Student: The target is thioredoxin from Bacillales: MEAVTTLTALQDRIADSDQLLVYVSHPTCSVCHSLKPQVEEMLTEFPDIEAVAIDSDQVPEIAGAYSIFTVPVVLFFLDGRETLRRARFVPIGELTHQLERLQEMRG

The starting nanobody, numbered sequentially along its chain, is: QLQLVESGGGLVQAGGSLRLSCTASGSANSMGWFRQGPGKEREFVASIEVGGGETYYVDSVKGRFTISRDNAKNTLYLQMNSLKSEDTAVYYCAAIQTLPPGDVIHWGKGTRVTVSS

Computed backbone of the complex, before any changes:
Amino acid sequence: MEAVTTLTALQDRIADSDQLLVYVSHPTCSVCHSLKPQVEEMLTEFPDIEAVAIDSDQVPEIAGAYSIFTVPVVLFFLDGRETLRRARFVPIGELTHQLERLQEMRG
Amino acid sequence: QLQLVESGGGLVQAGGSLRLSCTASGSANSMGWFRQGPGKEREFVASIEVGGGETYYVDSVKGRFTISRDNAKNTLYLQMNSLKSEDTAVYYCAAIQTLPPGDVIHWGKGTRVTVSS
């Protein structure tokens, strides 16, 4: 999962991607360390979804810009619009199902 | 719909204290405070996980602010001590609630805190 290190770079990726998953975390988050490999494995089922990771300690302005006040957060953007978010405790089966539904709605 | 009602804002001298309250109409997974100062972007202040009670603070308020929650009253508090002029902002209560198809952020209308020097 590619790391993004500035808010501007994140916003550019959101604008430039048809489907983008954003993984928000920070280095001391044990829940984030547990969830991230599960998200990466899940993404192998969705080859058209681009994914980026962003560190909320490195980029603290993301909290105000995207309403982040706990980690981890999974954000999903379709055509530059946020269509799903899951925060803190994210059962991977639920996330997978939610993404499958959004894929079906897209066509 | 989850409703959040803030109170406790006001005018206070630098070095003083205020306690903000936020009453929620239902349960949430996480709750927290954001603030927006004059001409600034909204920033995170503090949050608390309802289940585990874990708390998080932005560095600029550590040691001065304390977030807490009264589970019986569904009320979130922010105790603000040793206030500085840079703490002047509208403070917003926020909560995350899991609602299909995903998590939803709820916002209060905000309460103004003005710290005079």
């Amino acid at each position: 999962m590619e790391a993004v290190t500035t808010l501007t770079a994140l916003q550019d990726r959101i604008a430039d991607s048809d489907q983008l998953l954003v993984y928000v975390s920070h280095p001391t988050c044990s829940v984030c360390h547990s969830l991230k490999p599960q998200v990466e494995e899940m993404l192998t089922e969705f080859p058209d979804i681009e994914a980026v990771a962003i560190d909320s300690d490195q980029v603290p302005e993301i909290a105000g810009a995207y309403s982040i006040f706990t980690v981890p957060v999974v954000l999903f953007f379709l055509d530059g619009r946020e269509t799903l978010r899951r925060a803190r405790f994210v059962p991977i089966g639920e996330l997978t199902h939610q993404l499958e539904r959004l894929q079906e709605m897209r066509g | 719909q989850l409703q959040l009602v803030e109170s406790g804002g006001g005018l206070v001298q630098a070095g003083g204290s205020l306690r903000l309250s936020c009453t929620a109409s239902g349960s949430a997974n996480s709750m927290g405070w954001f603030r927006q100062g004059p001409g600034k972007e909204r920033e995170f202040v503090a949050s608390i996980e309802v289940g585990g009670g874990e708390t998080y603070y932005v560095d600029s308020v550590k040691g001065r602010f304390t977030i807490s929650r009264d589970n019986a009253k569904n009320t979130l508090y922010l105790q603000m001590n040793s206030l500085k002029s840079e703490d002047t902002a509208v403070y917003y209560c926020a909560a995350i609630q899991t609602l299909p198809p995903g998590d939803v952020i709820h916002w209060g209308k905000g309460t103004r805190v003005t710290v005079s020097s």

Tutor: None of these binders has been made or tested, so every structure and binding effect is a prediction.

Student: The first trial changes the binder's E to Q at position 49 and A to Y at position 94. What happens?

Tutor: Computed binding goes down sharply. In the starting design, binder E49 hydrogen-bonds to target T70 and rests against T70 and R88, while binder A94 touches target F69. The variant cannot be placed reliably on the target, so its contacts are unknown. Tyrosine may be too large for alanine's space, but either change could be responsible. The start remains the working design.

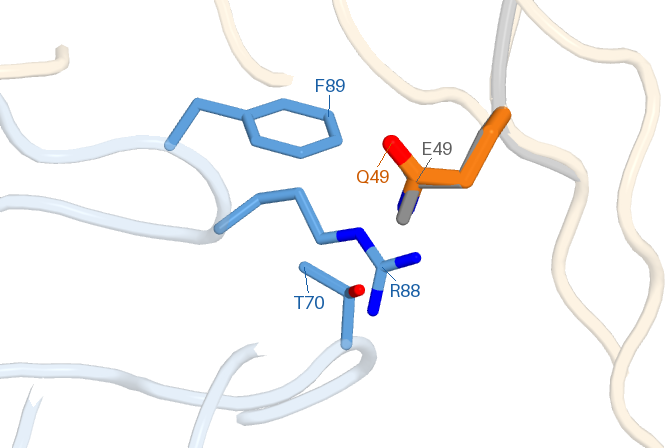
E to Q at position 49 is laid onto the earlier pose near target T70, R88 and F89, with the old side chain gray, the new one orange and target residues blue. In every panel, a dashed line is a polar contact in that particular model; the discussion ignores those that don't recur across predictions.

Student: What about E to S at position 54?

Tutor: Computed binding stays about level. Binder E54 forms a salt bridge with target R88, whereas the short, neutral serine finds no lasting partner. Binder Y56 also loses its hydrogen bond to R88. Both interactions seem dispensable here, but with no gain, E54 stays.

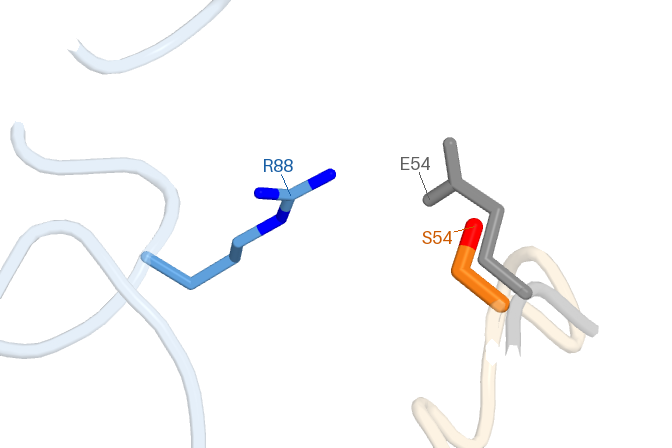
E to S at position 54 is shown with target R88.

Student: And D to W at position 103?

Tutor: That makes a far poorer predicted binder, and it is dropped. Binder D103 pairs backbone to backbone with target R85, lies against R85 and R86, forms a salt bridge with R86 and hydrogen-bonds to the backbone of A87. With tryptophan, no dependable arrangement emerges. A bulky, uncharged ring probably suits this polar site badly.

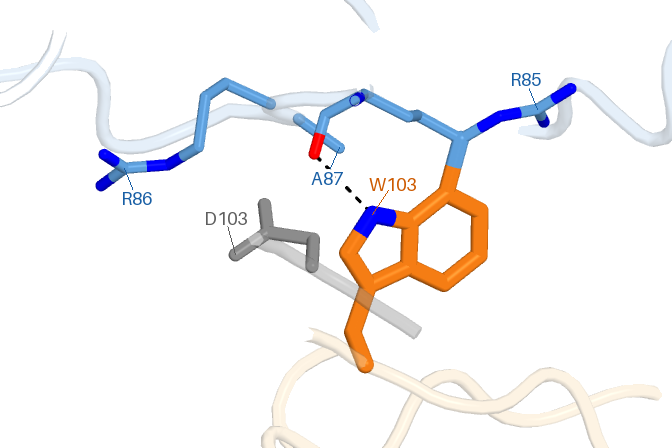
D to W at position 103 is shown with target R85, R86 and A87.

Student: How does D to N at position 103 fare?

Tutor: Computed binding again goes far down, so D103 stays. Asparagine is nearly the size of aspartate, yet the binder loses its well-defined placement against target R85, R86 and A87. Bulk alone therefore cannot explain both trials. The site probably needs the negative charge, or the carboxylate's two hydrogen-bond acceptors.

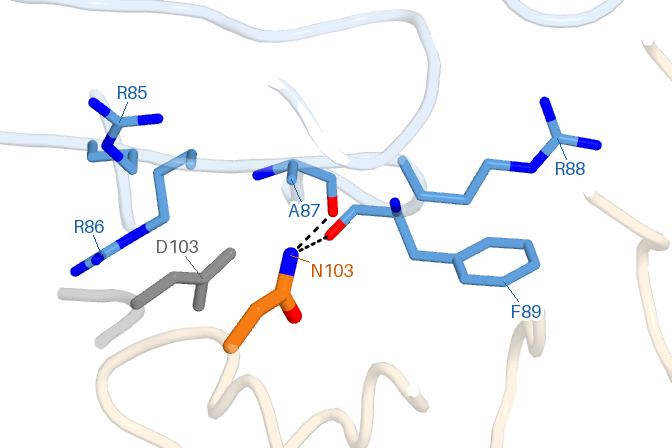
D to N at position 103 appears beside target R85, R86, A87, R88 and F89.

Student: What does P to D at position 101 do?

Tutor: It gives a far better predicted binder, which becomes the working design. The proline's backbone hydrogen-bonds to target Q98. The aspartate instead forms a salt bridge with the target's own R101, a helix residue, and binder P100 takes over the backbone bond to Q98. The gain could come from the charge pair, or from freeing the loop of one rigid proline.

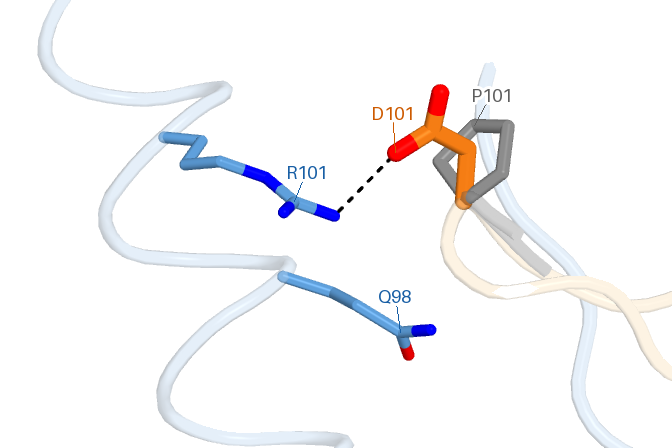
P to D at binder position 101 is shown with target Q98 and R101.

Student: Next is Y to F at position 56. What is the result?

Tutor: There is no real change in computed binding, and Y56 is retained. In the working design, this tyrosine hydrogen-bonds to target T70 and R88 and leans on T70. Phenylalanine lacks the hydroxyl and keeps only the packing, which suggests those hydrogen bonds add little.

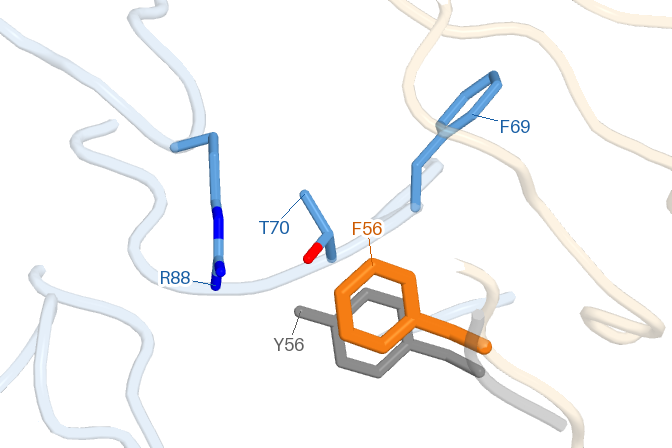
Y to F at position 56 is shown near target F69, T70 and R88.

Student: What about S to Y at position 30 together with I to A at position 96?

Tutor: Computed binding goes up, and both changes enter the working design. Binder S30 has no stable contact, but tyrosine reaches the target's loop residues F69, T70 and R88. Position 96 touches F69 before and after. Elsewhere, binder F34 gains contact with target G64, and binder I105 with target S67. Binder E49 stops packing against target R88, and binder D103 loses its packing and salt bridge with target R86. The new aromatic surface plausibly helps, though this trial cannot separate the two changes.

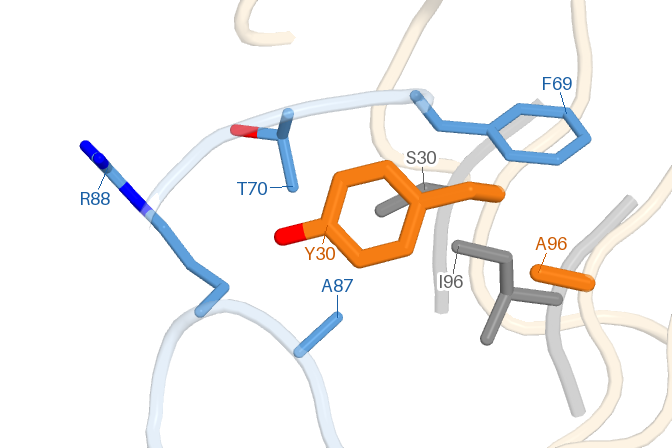
S to Y at position 30 and I to A at position 96 are shown with target F69, T70, A87 and R88.

Student: And Y to F at position 30 with I to V at position 105?

Tutor: The variant is neither a better nor a poorer predicted binder, so neither change is kept. Binder F30 covers target F69, T70 and R88 as tyrosine does, and binder V105 meets target S67, F69 and R85 as isoleucine does. The hydroxyl and the extra carbon both look optional.

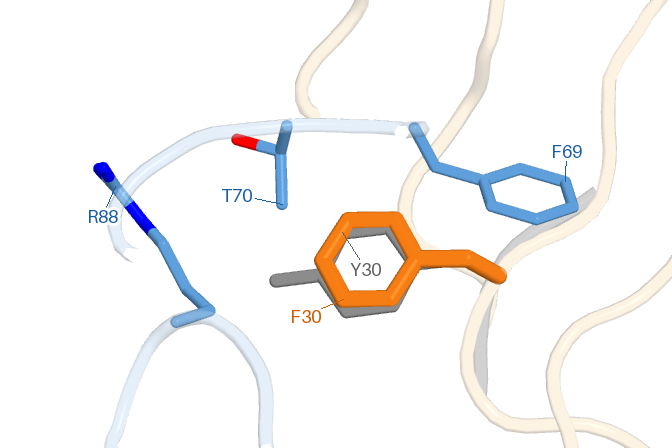
Y to F at position 30 appears with target F69, T70 and R88.

Student: What comes of A to L at position 96 with I to V at position 105?

Tutor: This pair makes a better predicted binder and is carried forward. Binder L96 still touches target F69, V105 keeps isoleucine's partners, and binder D103 regains its packing against target R86. Leucine may fill the space beside F69 more fully than alanine. The valine's presence in the previous, neutral pair fits that reading, but neither change is seen alone.

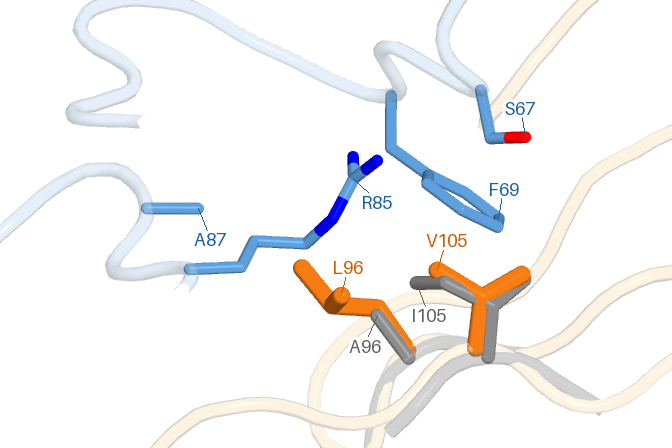
A to L at position 96 and I to V at position 105 are shown with target S67, F69, R85 and A87.

Student: How about Y to L at position 56 with D to F at position 103?

Tutor: Computed binding goes down steeply, and the pair is set aside. In the working design, binder Y56 rests on target T70, and binder D103 holds target R85, R86 and A87. The variant's placement is too uncertain to describe. The earlier single changes at 103 make losing the aspartate the likelier cause, although the leucine may contribute.

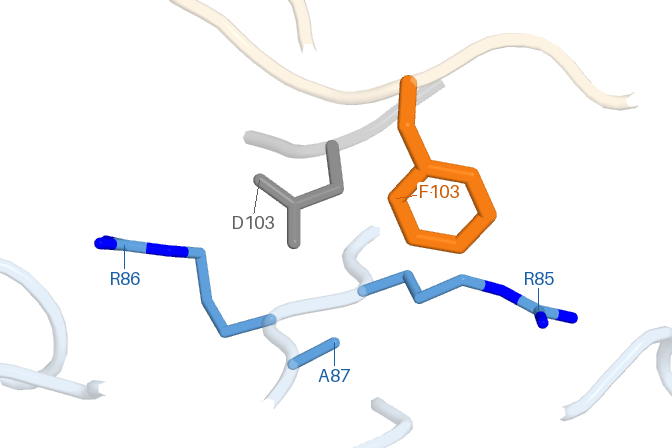
D to F at position 103 is shown beside target R85, R86 and A87.

Student: What does Y to A at position 56 do by itself?

Tutor: Computed binding holds about steady, and the working design is unchanged. Alanine gives up the ring's contact with target T70 and makes no consistent one of its own. Apparently even the ring is unnecessary.

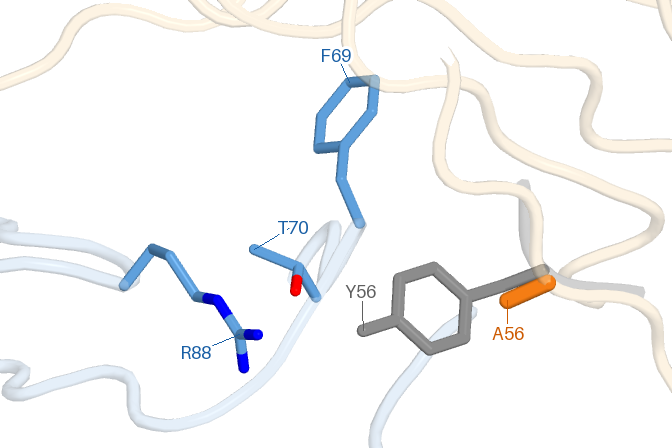
Y to A at position 56 is shown with target F69, T70 and R88.

Student: And Y to R at position 56?

Tutor: It is about as good a predicted binder, so tyrosine stays. Arginine lies against target T70 in place of the ring. The position seems to accept a long, positively charged side chain, even with target R88 nearby.

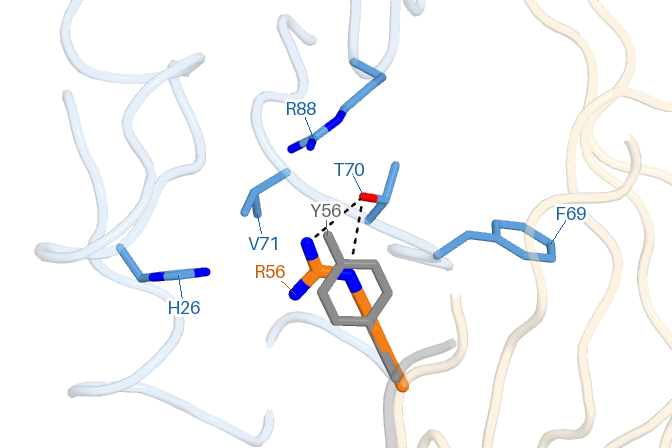
Y to R at position 56 appears among target H26, F69, T70, V71 and R88.

Student: What happens with D to Y at position 101?

Tutor: Computed binding is essentially unchanged, and the binder keeps D101. Tyrosine loses the salt bridge to target R101 and only grazes target L84 and Q98. The bridge thus seems inessential in this design, and the earlier gain at this position may owe more to removing proline than to adding charge.

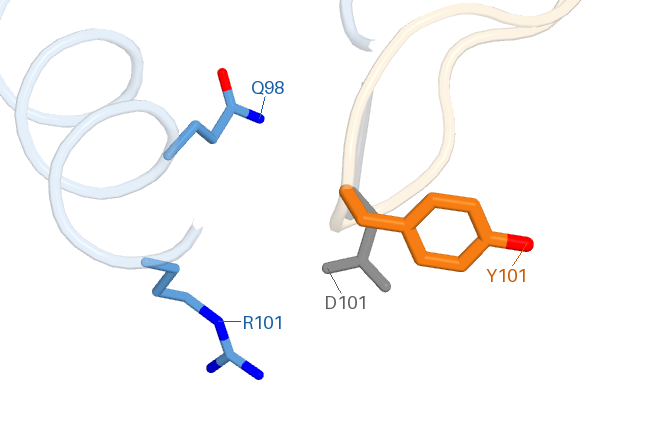
D to Y at binder position 101 is shown with target Q98 and R101.

Student: What about E to Q at position 54 with A to R at position 95?

Tutor: The result is a much poorer predicted binder, and neither change is kept. Beforehand, binder E54 pairs with target R88, and binder A95 just brushes target F69. Afterward, there is no trustworthy model of the complex. Since serine is tolerated at 54 in the starting design, suspicion falls on the arginine, which may disturb the binder between A94 and L96, both in contact with F69.

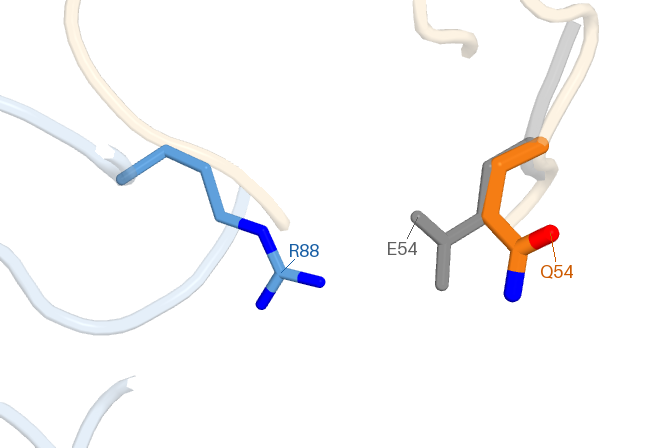
E to Q at position 54 is laid onto the earlier design's pose beside target R88.

Student: And Y to D at position 56 with P to Q at position 100?

Tutor: Computed binding goes down, so the working design stands. Binder D56 loses the contact with target T70, while Q100 preserves proline's backbone hydrogen bond to target Q98. Binder W107 gains contact with target S67, but target R88 loses both its packing with binder Y30 and its salt bridge with binder E54. A second acid near E54 might unsettle that patch, or proline at 100 might help shape its loop. The trial does not distinguish these ideas.

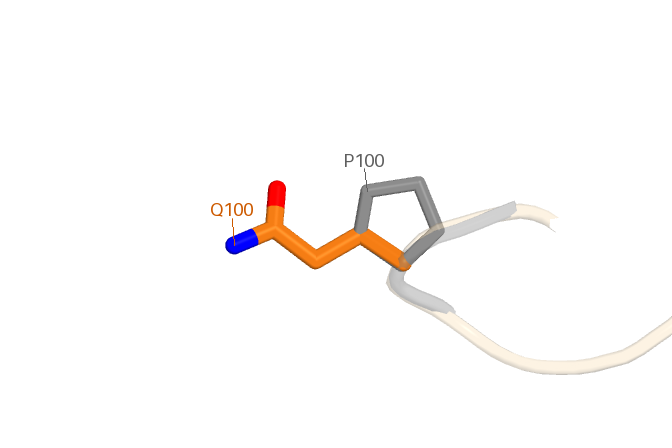
P to Q at position 100 is shown, with no target residue close enough to be drawn.

Student: What does S to E at position 47 do?

Tutor: It sends computed binding far down, and S47 stays. The serine sits against target F69 and hydrogen-bonds to its backbone. Glutamate instead touches and hydrogen-bonds to target T70. Binder W107 picks up target S67, but binder F34 loses target G64 and S67, and binder F44 loses target A63. The longer, charged side chain probably keeps this face of the binder from seating closely.

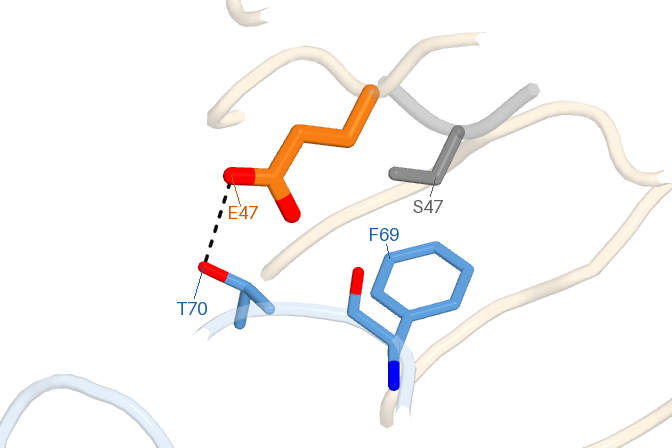
S to E at position 47 is shown with target F69 and T70.

Student: Which design is best overall?

Tutor: It is the working design with S to Y at position 30, I to L at position 96, P to D at position 101 and I to V at position 105. It is a far better predicted binder than the start, with a confidently modelled interface. Its sequence is: QLQLVESGGGLVQAGGSLRLSCTASGSANYMGWFRQGPGKEREFVASIEVGGGETYYVDSVKGRFTISRDNAKNTLYLQMNSLKSEDTAVYYCAALQTLPDGDVVHWGKGTRVTVSS

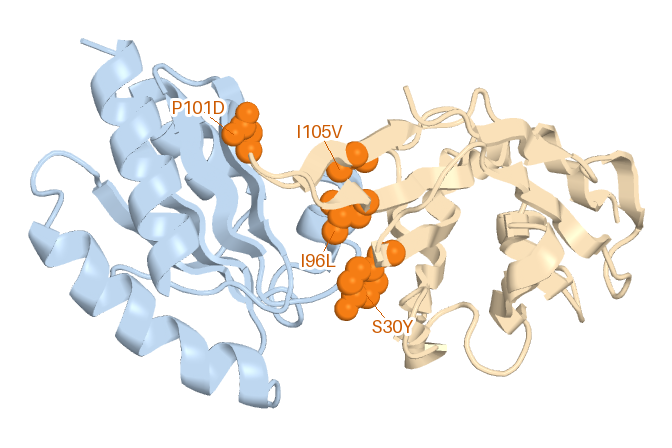
The whole final complex has the target in pale blue, the binder in pale orange and the side chains that differ from the start as orange spheres.

Student: So what does this target want from a binder?

Tutor: The predictions favor surrounding target F69 with aromatic and aliphatic side chains: rings at binder positions 30 and 34, alanine at 94, leucine at 96 and a branched residue such as valine at 105. They also favor a small serine at 47, bonded to the backbone of F69, and aspartate at 103 against target R85, R86 and A87, where even asparagine is no substitute.

Binder positions 54, 56 and 101 are more forgiving, since each can lose a salt bridge or hydrogen bond at little predicted cost. The things to avoid are proline at 101, glutamate at 47 and replacing D103. Large side chains at 94 and 95 also look risky, as does aspartate at 56 with glutamine at 100, though that evidence comes only from paired changes.